# Designing a nanobody against a DUF4176 protein

The target was a DUF4176 domain-containing protein from Bacillaceae, or possibly one domain of it.

Target sequence: MKKYLPIGSVVLLKGGEKRIMIYGRQQKELRSDKIWNYIACLYPEGNLSEDYMYLFNQDQIERVYFVGF

Starting nanobody: QVQLQESGGGLVQAGGSLRLSCAASGGTIDNKTVAWFRQAPGKAREFAAGINYDGSSTDYEDSVKGRFTISRDNAKNTMYLQMNSLKPEDTAVYYCAAEFQRLNRDFSKQELYDYWGKGTQVTVSS

Folding the sequences together gives this model.
Amino acid sequence: MKKYLPIGSVVLLKGGEKRIMIYGRQQKELRSDKIWNYIACLYPEGNLSEDYMYLFNQDQIERVYFVGF
Amino acid sequence: QVQLQESGGGLVQAGGSLRLSCAASGGTIDNKTVAWFRQAPGKAREFAAGINYDGSSTDYEDSVKGRFTISRDNAKNTMYLQMNSLKPEDTAVYYCAAEFQRLNRDFSKQELYDYWGKGTQVTVSS
Repeated sequence: MKKYLPIGSVVLLKGGEKRIMIYGRQQKELRSDKIWNYIACLYPEGNLSEDYMYLFNQDQIERVYFVGF
Repeated sequence: QVQLQESGGGLVQAGGSLRLSCAASGGTIDNKTVAWFRQAPGKAREFAAGINYDGSSTDYEDSVKGRFTISRDNAKNTMYLQMNSLKPEDTAVYYCAAEFQRLNRDFSKQELYDYWGKGTQVTVSS
């Protein structure tokens, strides 16, 4: 089992072109039993709005640009 | 990267039906919100229908509500727009678009979509 990336990590998702920074882990989706491994915002822009808060799992990560501290 | 290809457009008489398909390649859409946008001649591109990654939430522009149904088949990496009771004002180029699942479920914001098809023409004659 792989350990999950720490908050502050910057990644690219499979099929995506935008760098995103993980700021939360084990995020429960509202009105669902679904728990996402991560929630992230755009990097370097940050948390611009709820429109730019991405939900995803470990297996969707294509590249890690930076591993958080 | 994910590439989207629409099909199923064409010429149809008012009152008729069409089913549009959007096939994805180069990656999966099973983690993505998908939407259909349309652009009538001389008009801005506008939202028609959207569906979240697992199909549990959908939304429609008011003028198509009750007539259009968006659906997805993640196993086939494809999404669909069933268009019934077509009207001449539905004439447009229809584009499929995809983005990763977001916390906010406003499907209508076209600037947030990362991937776009080339479009398929739908023409509804009177």

The site included the target's loops at Lys14–Gly16, Lys28–Trp36 and the acidic Glu50–Met53, the Tyr54–Leu55 strand, and helical Asp59 and Gln60. The nanobody met it mainly through CDR3. Numbering is sequential along each chain, and residues belong to the binder unless marked as the target's.

All structures, and all judgments of whether binding rose or fell, were computed rather than measured. Each round modified the baseline, the best design up to that point.

## CDR3 along the strand and acidic loop

In round 1, the variant with methionine in place of Phe100 was predicted to perform worse than the baseline. The ring had rested against the target's Leu13, Gly16 and Tyr54. The variant could not be placed reliably, but a flexible chain may have suited this patch less than a flat ring.

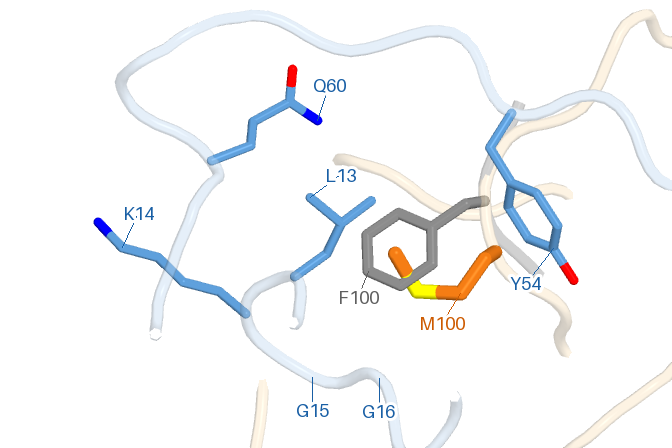
Methionine in place of Phe100 near the target's Leu13, Gly16 and Tyr54, with the old side chain gray, the new one orange and target residues blue. Only one of the repeated predictions is pictured each time, with dashes for its possible hydrogen bonds; only those that persist from model to model count as bonds in the text.

Round 2 tried phenylalanine in place of Arg102, which greatly worsened predicted binding. Arginine had formed a salt bridge and a backbone hydrogen bond with the target's Asp51 while lying against its Tyr54. Phenylalanine's side chain could supply neither bond, and no dependable pose emerged.

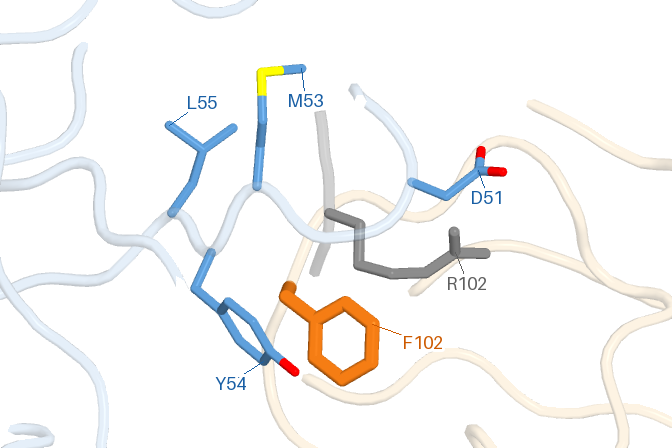
Phenylalanine in place of Arg102, with the target's Asp51 and Tyr54.

When round 3 put isoleucine in place of Tyr53, threonine in place of Phe100 and arginine in place of Lys109, modelled affinity dropped sharply. Two rings were gone, including the tyrosine that hydrogen-bonded to the target's Glu29, and the salt-bridge partner of the target's Asp51 was altered. The pose was uncertain, and no single substitution could be blamed.

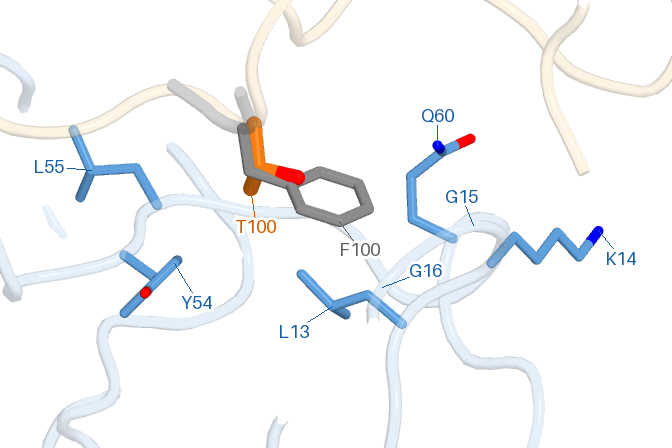
Threonine in place of Phe100, with the target's Leu13, Gly16 and Tyr54.

With tyrosine in place of Arg102 in round 4, predicted binding fell steeply, again without a reliable pose. A hydroxyl did not rescue the ring, suggesting that the target's Asp51 favored arginine's charge and reach.

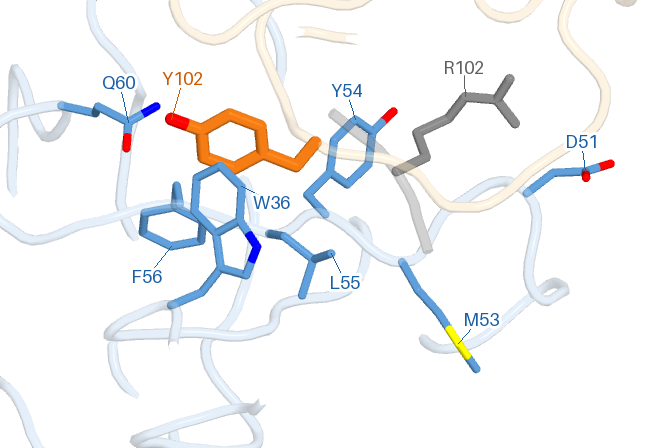
Tyrosine in place of Arg102, laid onto the earlier design's pose beside the target's Asp51 and Tyr54.

## Around the target's Lys28–Trp36 loop

In round 5, aspartate in place of Asn31, leucine in place of Lys32 and glutamate in place of Leu103 together seemed favorable to computed binding. All three entered the baseline. Glu103 kept leucine's contact and backbone pairing with the target's Met53. It added hydrogen bonds involving the target's Leu30 and Arg31 and lay against its Glu50 and Leu55, while Asn104 gained a backbone bond to that Glu50.

Residue 31 moved from the target's Gln60 to its Trp36, close to the like charge of its Asp59. Residue 32 stayed peripheral, and Tyr115 lost a bond to the target's Gly15. Glu103's wider network may have helped, but the credit could not be divided.

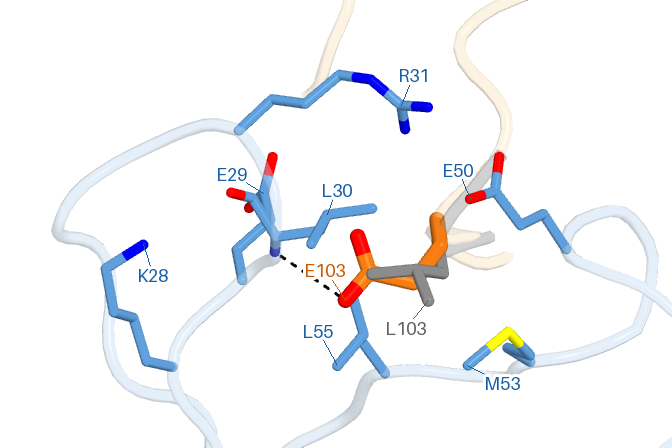
Glutamate in place of Leu103, with the target's Leu30, Arg31, Glu50, Met53 and Leu55.

With phenylalanine in place of Tyr53 in round 6, the target was predicted to be engaged less well than by the baseline. The ring still met the target's Glu29, Lys34 and Trp36, but the hydrogen bond to Glu29 vanished with the hydroxyl, probably explaining the cost. Gln1 also lost contact with the target's Gly15.

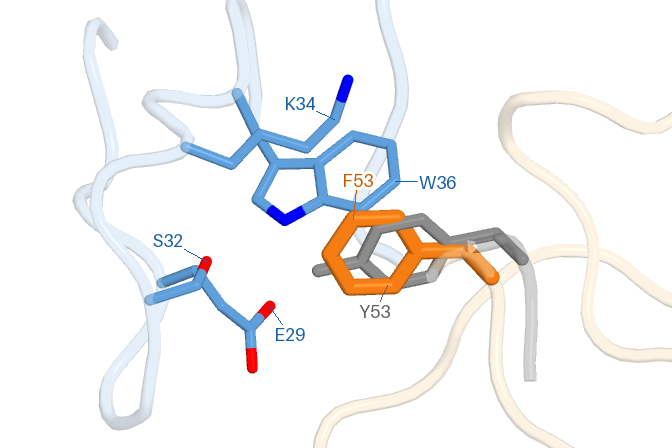
Phenylalanine in place of Tyr53, with the target's Glu29, Lys34 and Trp36.

The round 7 variant, with leucine in place of both Tyr53 and Asn104 and glycine in place of Arg105, performed far worse in prediction. These side chains had supplied hydrogen bonds to the target's Glu29 and Asp51 and a salt bridge to that Glu29. The replacements could make none of them, and the pose was unresolved.

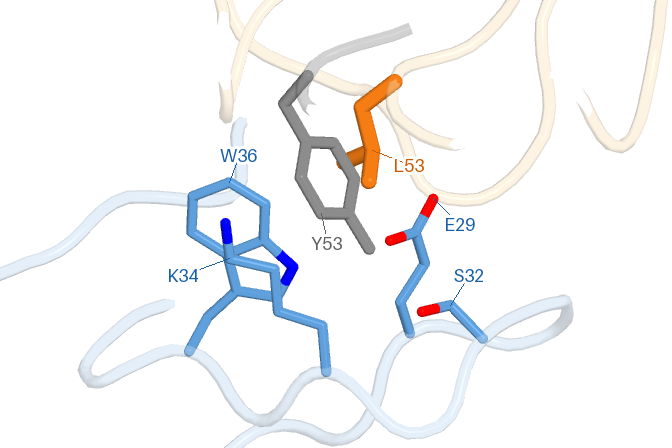
Leucine in place of Tyr53, with the target's Glu29, Lys34 and Trp36.

## Charged and polar positions in CDR3

Round 8 tested arginine in place of Glu99, which greatly improved predicted binding and joined the baseline. Neither residue touched the target steadily, so direct contacts did not explain the gain. Elsewhere, Phe100 reached the target's Gln60 and Gln101 hydrogen-bonded to its Glu29, although Gln1 lost a contact with its Gly15. Arginine may have reshaped CDR3 or better complemented the site's acidic residues.

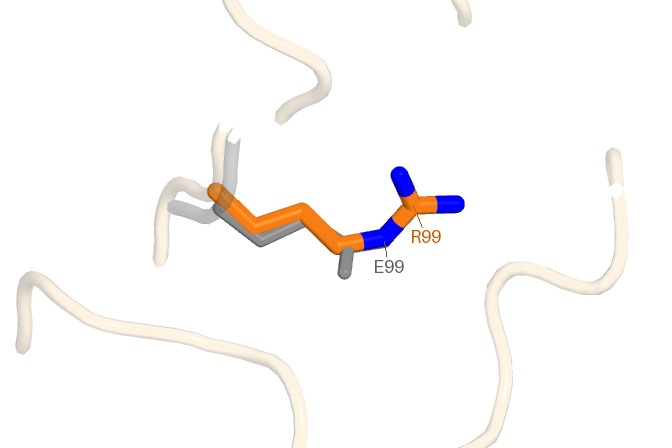
Arginine in place of Glu99, with no target residue close enough to be drawn.

When round 9 put arginine in place of Asp114, modelled affinity plunged. Aspartate had only grazed the target's Gly15 and Gly16, whereas arginine formed a salt bridge with its Glu17. The contacts left the loss unexplained, and a new ion pair was evidently no guarantee of improvement.

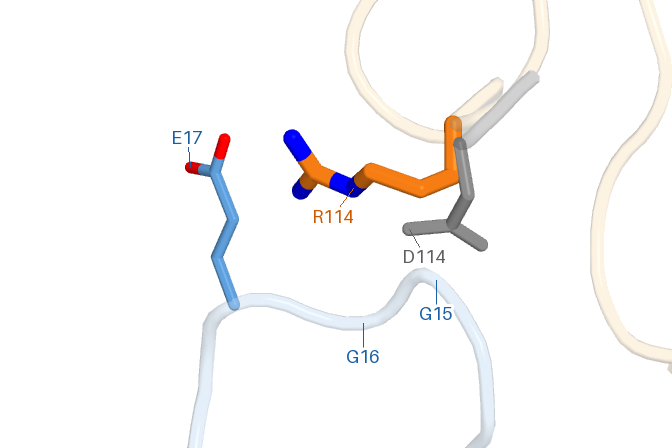
Arginine in place of Asp114, with the target's Gly15, Gly16 and Glu17.

With aspartate in place of Asn104 in round 10, predicted binding fell heavily. The neutral amide had hydrogen-bonded to the target's Asp51, and the backbone to its Glu50. Aspartate lost both bonds and set a negative charge beside two others, making repulsion the likely cause. The contacts gained in round 8 also disappeared.

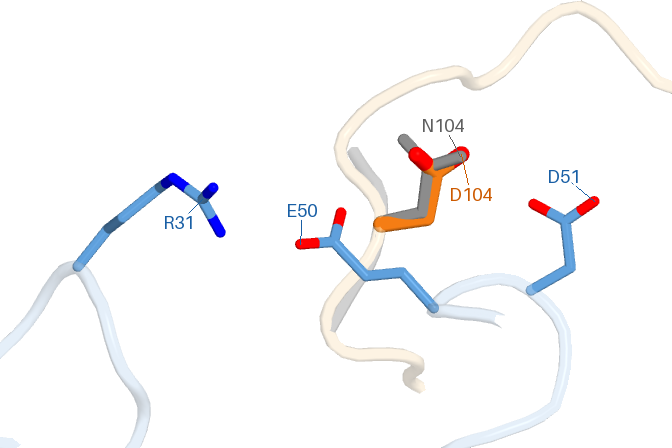
Aspartate in place of Asn104, with the target's Glu50 and Asp51.

## Contacts across the three CDRs

In round 11, serine in place of Asp31, isoleucine in place of Phe100 and valine in place of Asp114 seemed strongly unfavorable to computed binding. Asp31 had by then acquired a salt bridge with the target's Lys34 and a hydrogen bond to its Asn57, and serine kept neither. Isoleucine exchanged the target's Gln60 for its Tyr54, valine touched its Gly15, and Gln101 lost the bond to its Glu29. Any of these could have contributed.

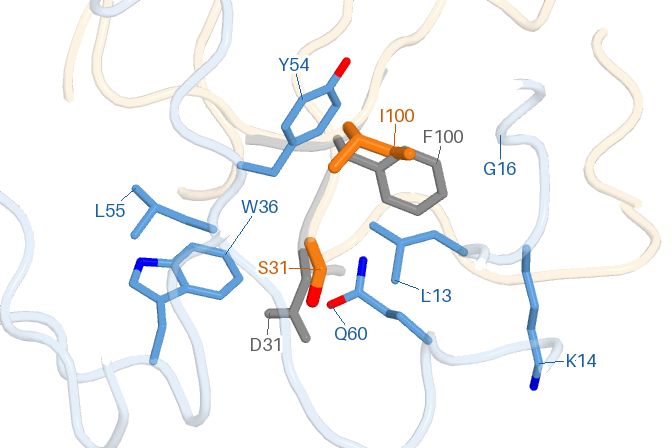
Isoleucine in place of Phe100 and serine in place of Asp31, with the target's Leu13, Trp36, Tyr54 and Gln60.

With asparagine in place of Tyr53, glycine in place of Glu103 and alanine in place of Lys109, round 12 was predicted to engage the target far less well. No trustworthy pose was found. Three substantial side chains had shrunk, including the lysine paired with the target's Asp51.

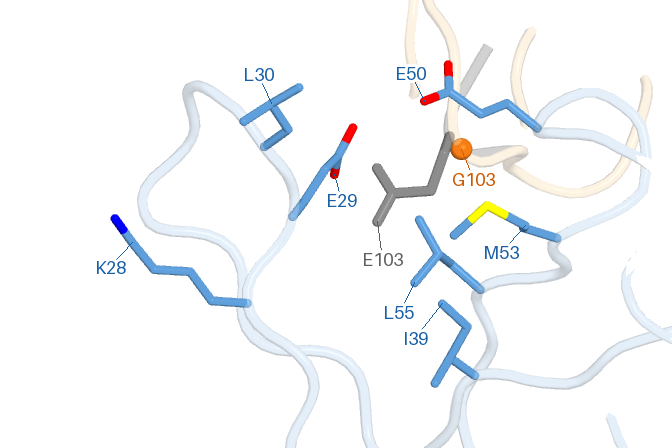
Glycine in place of Glu103, with the target's Leu30, Glu50, Met53 and Leu55.

The round 13 variant, with leucine in place of Phe100, tyrosine in place of Arg102 and arginine in place of Asp114, was computed to perform far worse. It could not be positioned reliably. The last two substitutions had each been costly alone, so little could be learned about leucine.

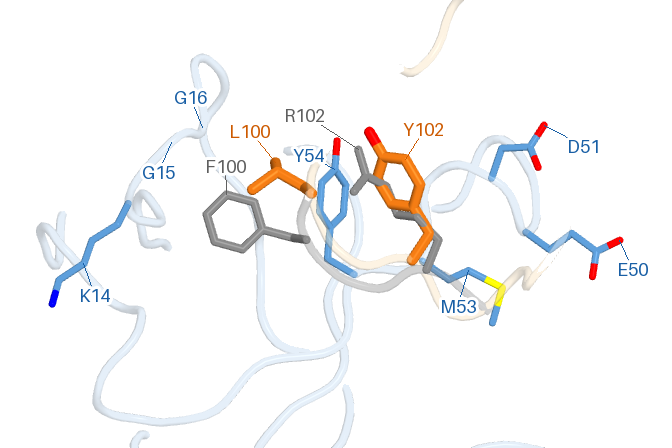
Tyrosine in place of Arg102 and leucine in place of Phe100, with the target's Gly16, Asp51 and Tyr54.

Round 14 combined phenylalanine in place of Gln101, proline in place of Glu103 and isoleucine in place of Lys109, which greatly worsened predicted binding. The original residues had paired backbones with the target's Leu55 and Met53 and bonded to its Glu29 and Asp51. The pose was uncertain, but replacing so many polar groups plausibly weakened that network.

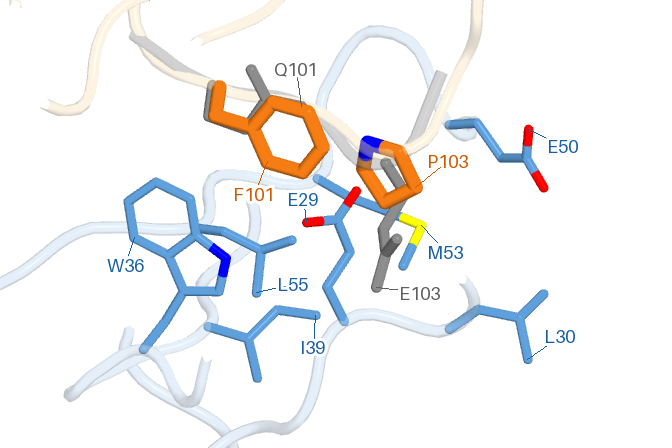
Proline in place of Glu103 and phenylalanine in place of Gln101, with the target's Glu29, Trp36, Met53 and Leu55.

When round 15 put asparagine alone in place of Tyr53, modelled affinity dropped sharply. Tyrosine had hydrogen-bonded to the target's Glu29 and Ser32 and leaned on its Lys34 and Trp36. Asparagine kept only the Trp36 contact. Beside the smaller loss with phenylalanine, this suggested that both ring and hydroxyl mattered.

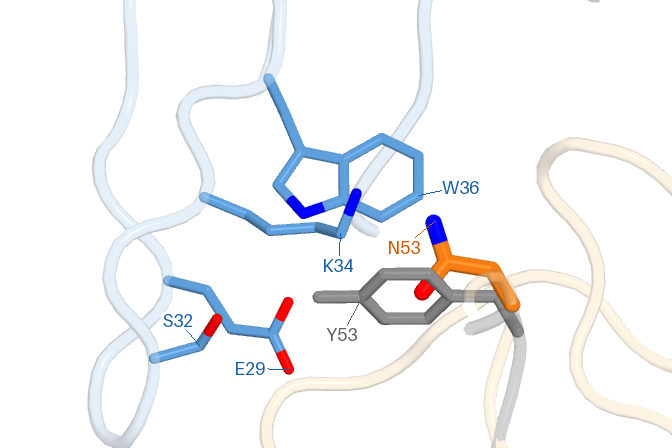
Asparagine in place of Tyr53, with the target's Glu29, Ser32, Lys34 and Trp36.

With proline alone in place of Glu103 in round 16, predicted binding fell steeply. Proline still touched the target's Met53 and Leu55 but made none of glutamate's hydrogen bonds. Neighboring Arg102 and Asn104 lost bonds to the target's Tyr54 and Glu50, respectively. Proline lacks a backbone NH and restricts the chain, which probably disrupted the backbone pairing.

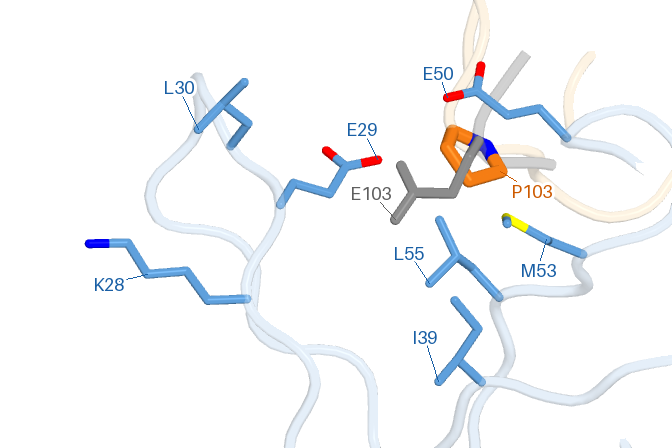
Proline in place of Glu103, with the target's Leu30, Glu50, Met53 and Leu55.

In round 17, glutamate in place of Asp31, isoleucine in place of Leu32 and phenylalanine in place of Tyr53 seemed highly unfavorable to computed binding. Glutamate kept the bond to the target's Asn57 but lost its Lys34 and Trp36 as partners, and isoleucine stayed marginal. Phenylalanine gave up tyrosine's hydrogen bonds. Conservative substitutions had thus removed several polar links, though their separate costs were unknown.

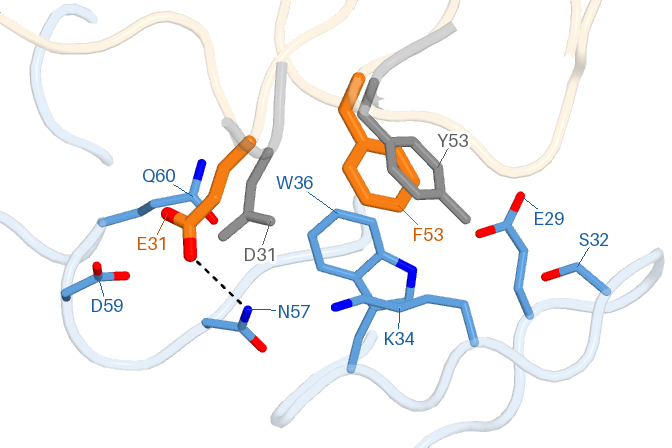
Glutamate in place of Asp31 and phenylalanine in place of Tyr53, with the target's Glu29, Lys34, Trp36 and Asn57.

With histidine in place of Phe100 in round 18, the target was predicted to be engaged better, and the substitution was kept. Histidine preserved the ring contacts with the target's Leu13 and Gln60 while adding hydrogen bonds to that Gln60 and the target's Lys14 backbone. Asp114 and Tyr115 also gained contacts with the target's Gly15, though Arg105 lost one with its Arg31. A polar ring apparently suited this partly polar patch.

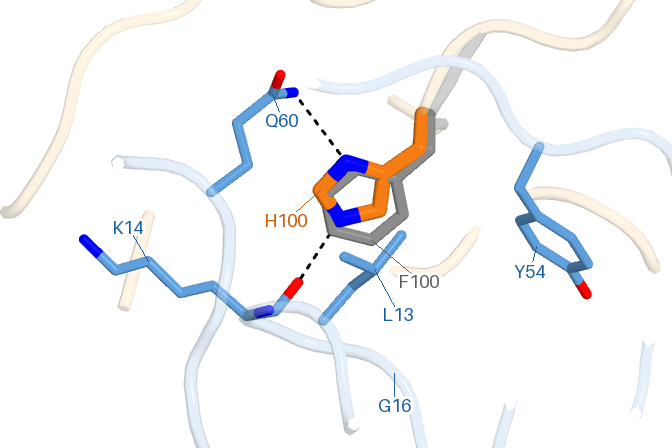
Histidine in place of Phe100, with the target's Leu13, Lys14 and Gln60.

## What the predictions favor

The best design carried Asp31, Leu32, Arg99, His100 and Glu103. It was predicted to bind far better than the starting nanobody, with a confidently modelled interface.

Final sequence: QVQLQESGGGLVQAGGSLRLSCAASGGTIDDLTVAWFRQAPGKAREFAAGINYDGSSTDYEDSVKGRFTISRDNAKNTMYLQMNSLKPEDTAVYYCAARHQRENRDFSKQELYDYWGKGTQVTVSS

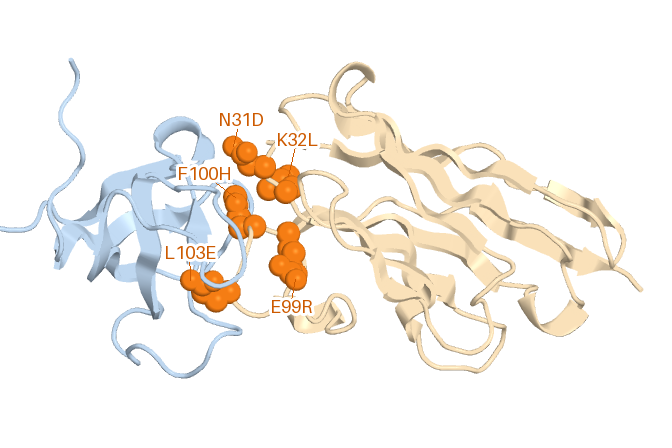
The final complex, with the target pale blue, the binder pale orange and side chains that differ from the start as orange spheres.

The predictions favored a CDR3 whose backbone paired with the target's Glu50, Met53 and Leu55, chiefly through Gln101, Glu103 and Asn104. The target's Asp51 was best met by Arg102 and a neutral amide at 104. Position 100 favored a ring able to hydrogen-bond, position 53 needed tyrosine's ring and hydroxyl, and position 99 favored arginine despite making no steady contact. Asp31 and Lys109 formed salt bridges in the model, but neither position was tested alone.

The predictions argued against aromatics at 102, proline at 103, negative charge at 104, arginine at 114, methionine at 100, and loss of the ring or hydroxyl at 53.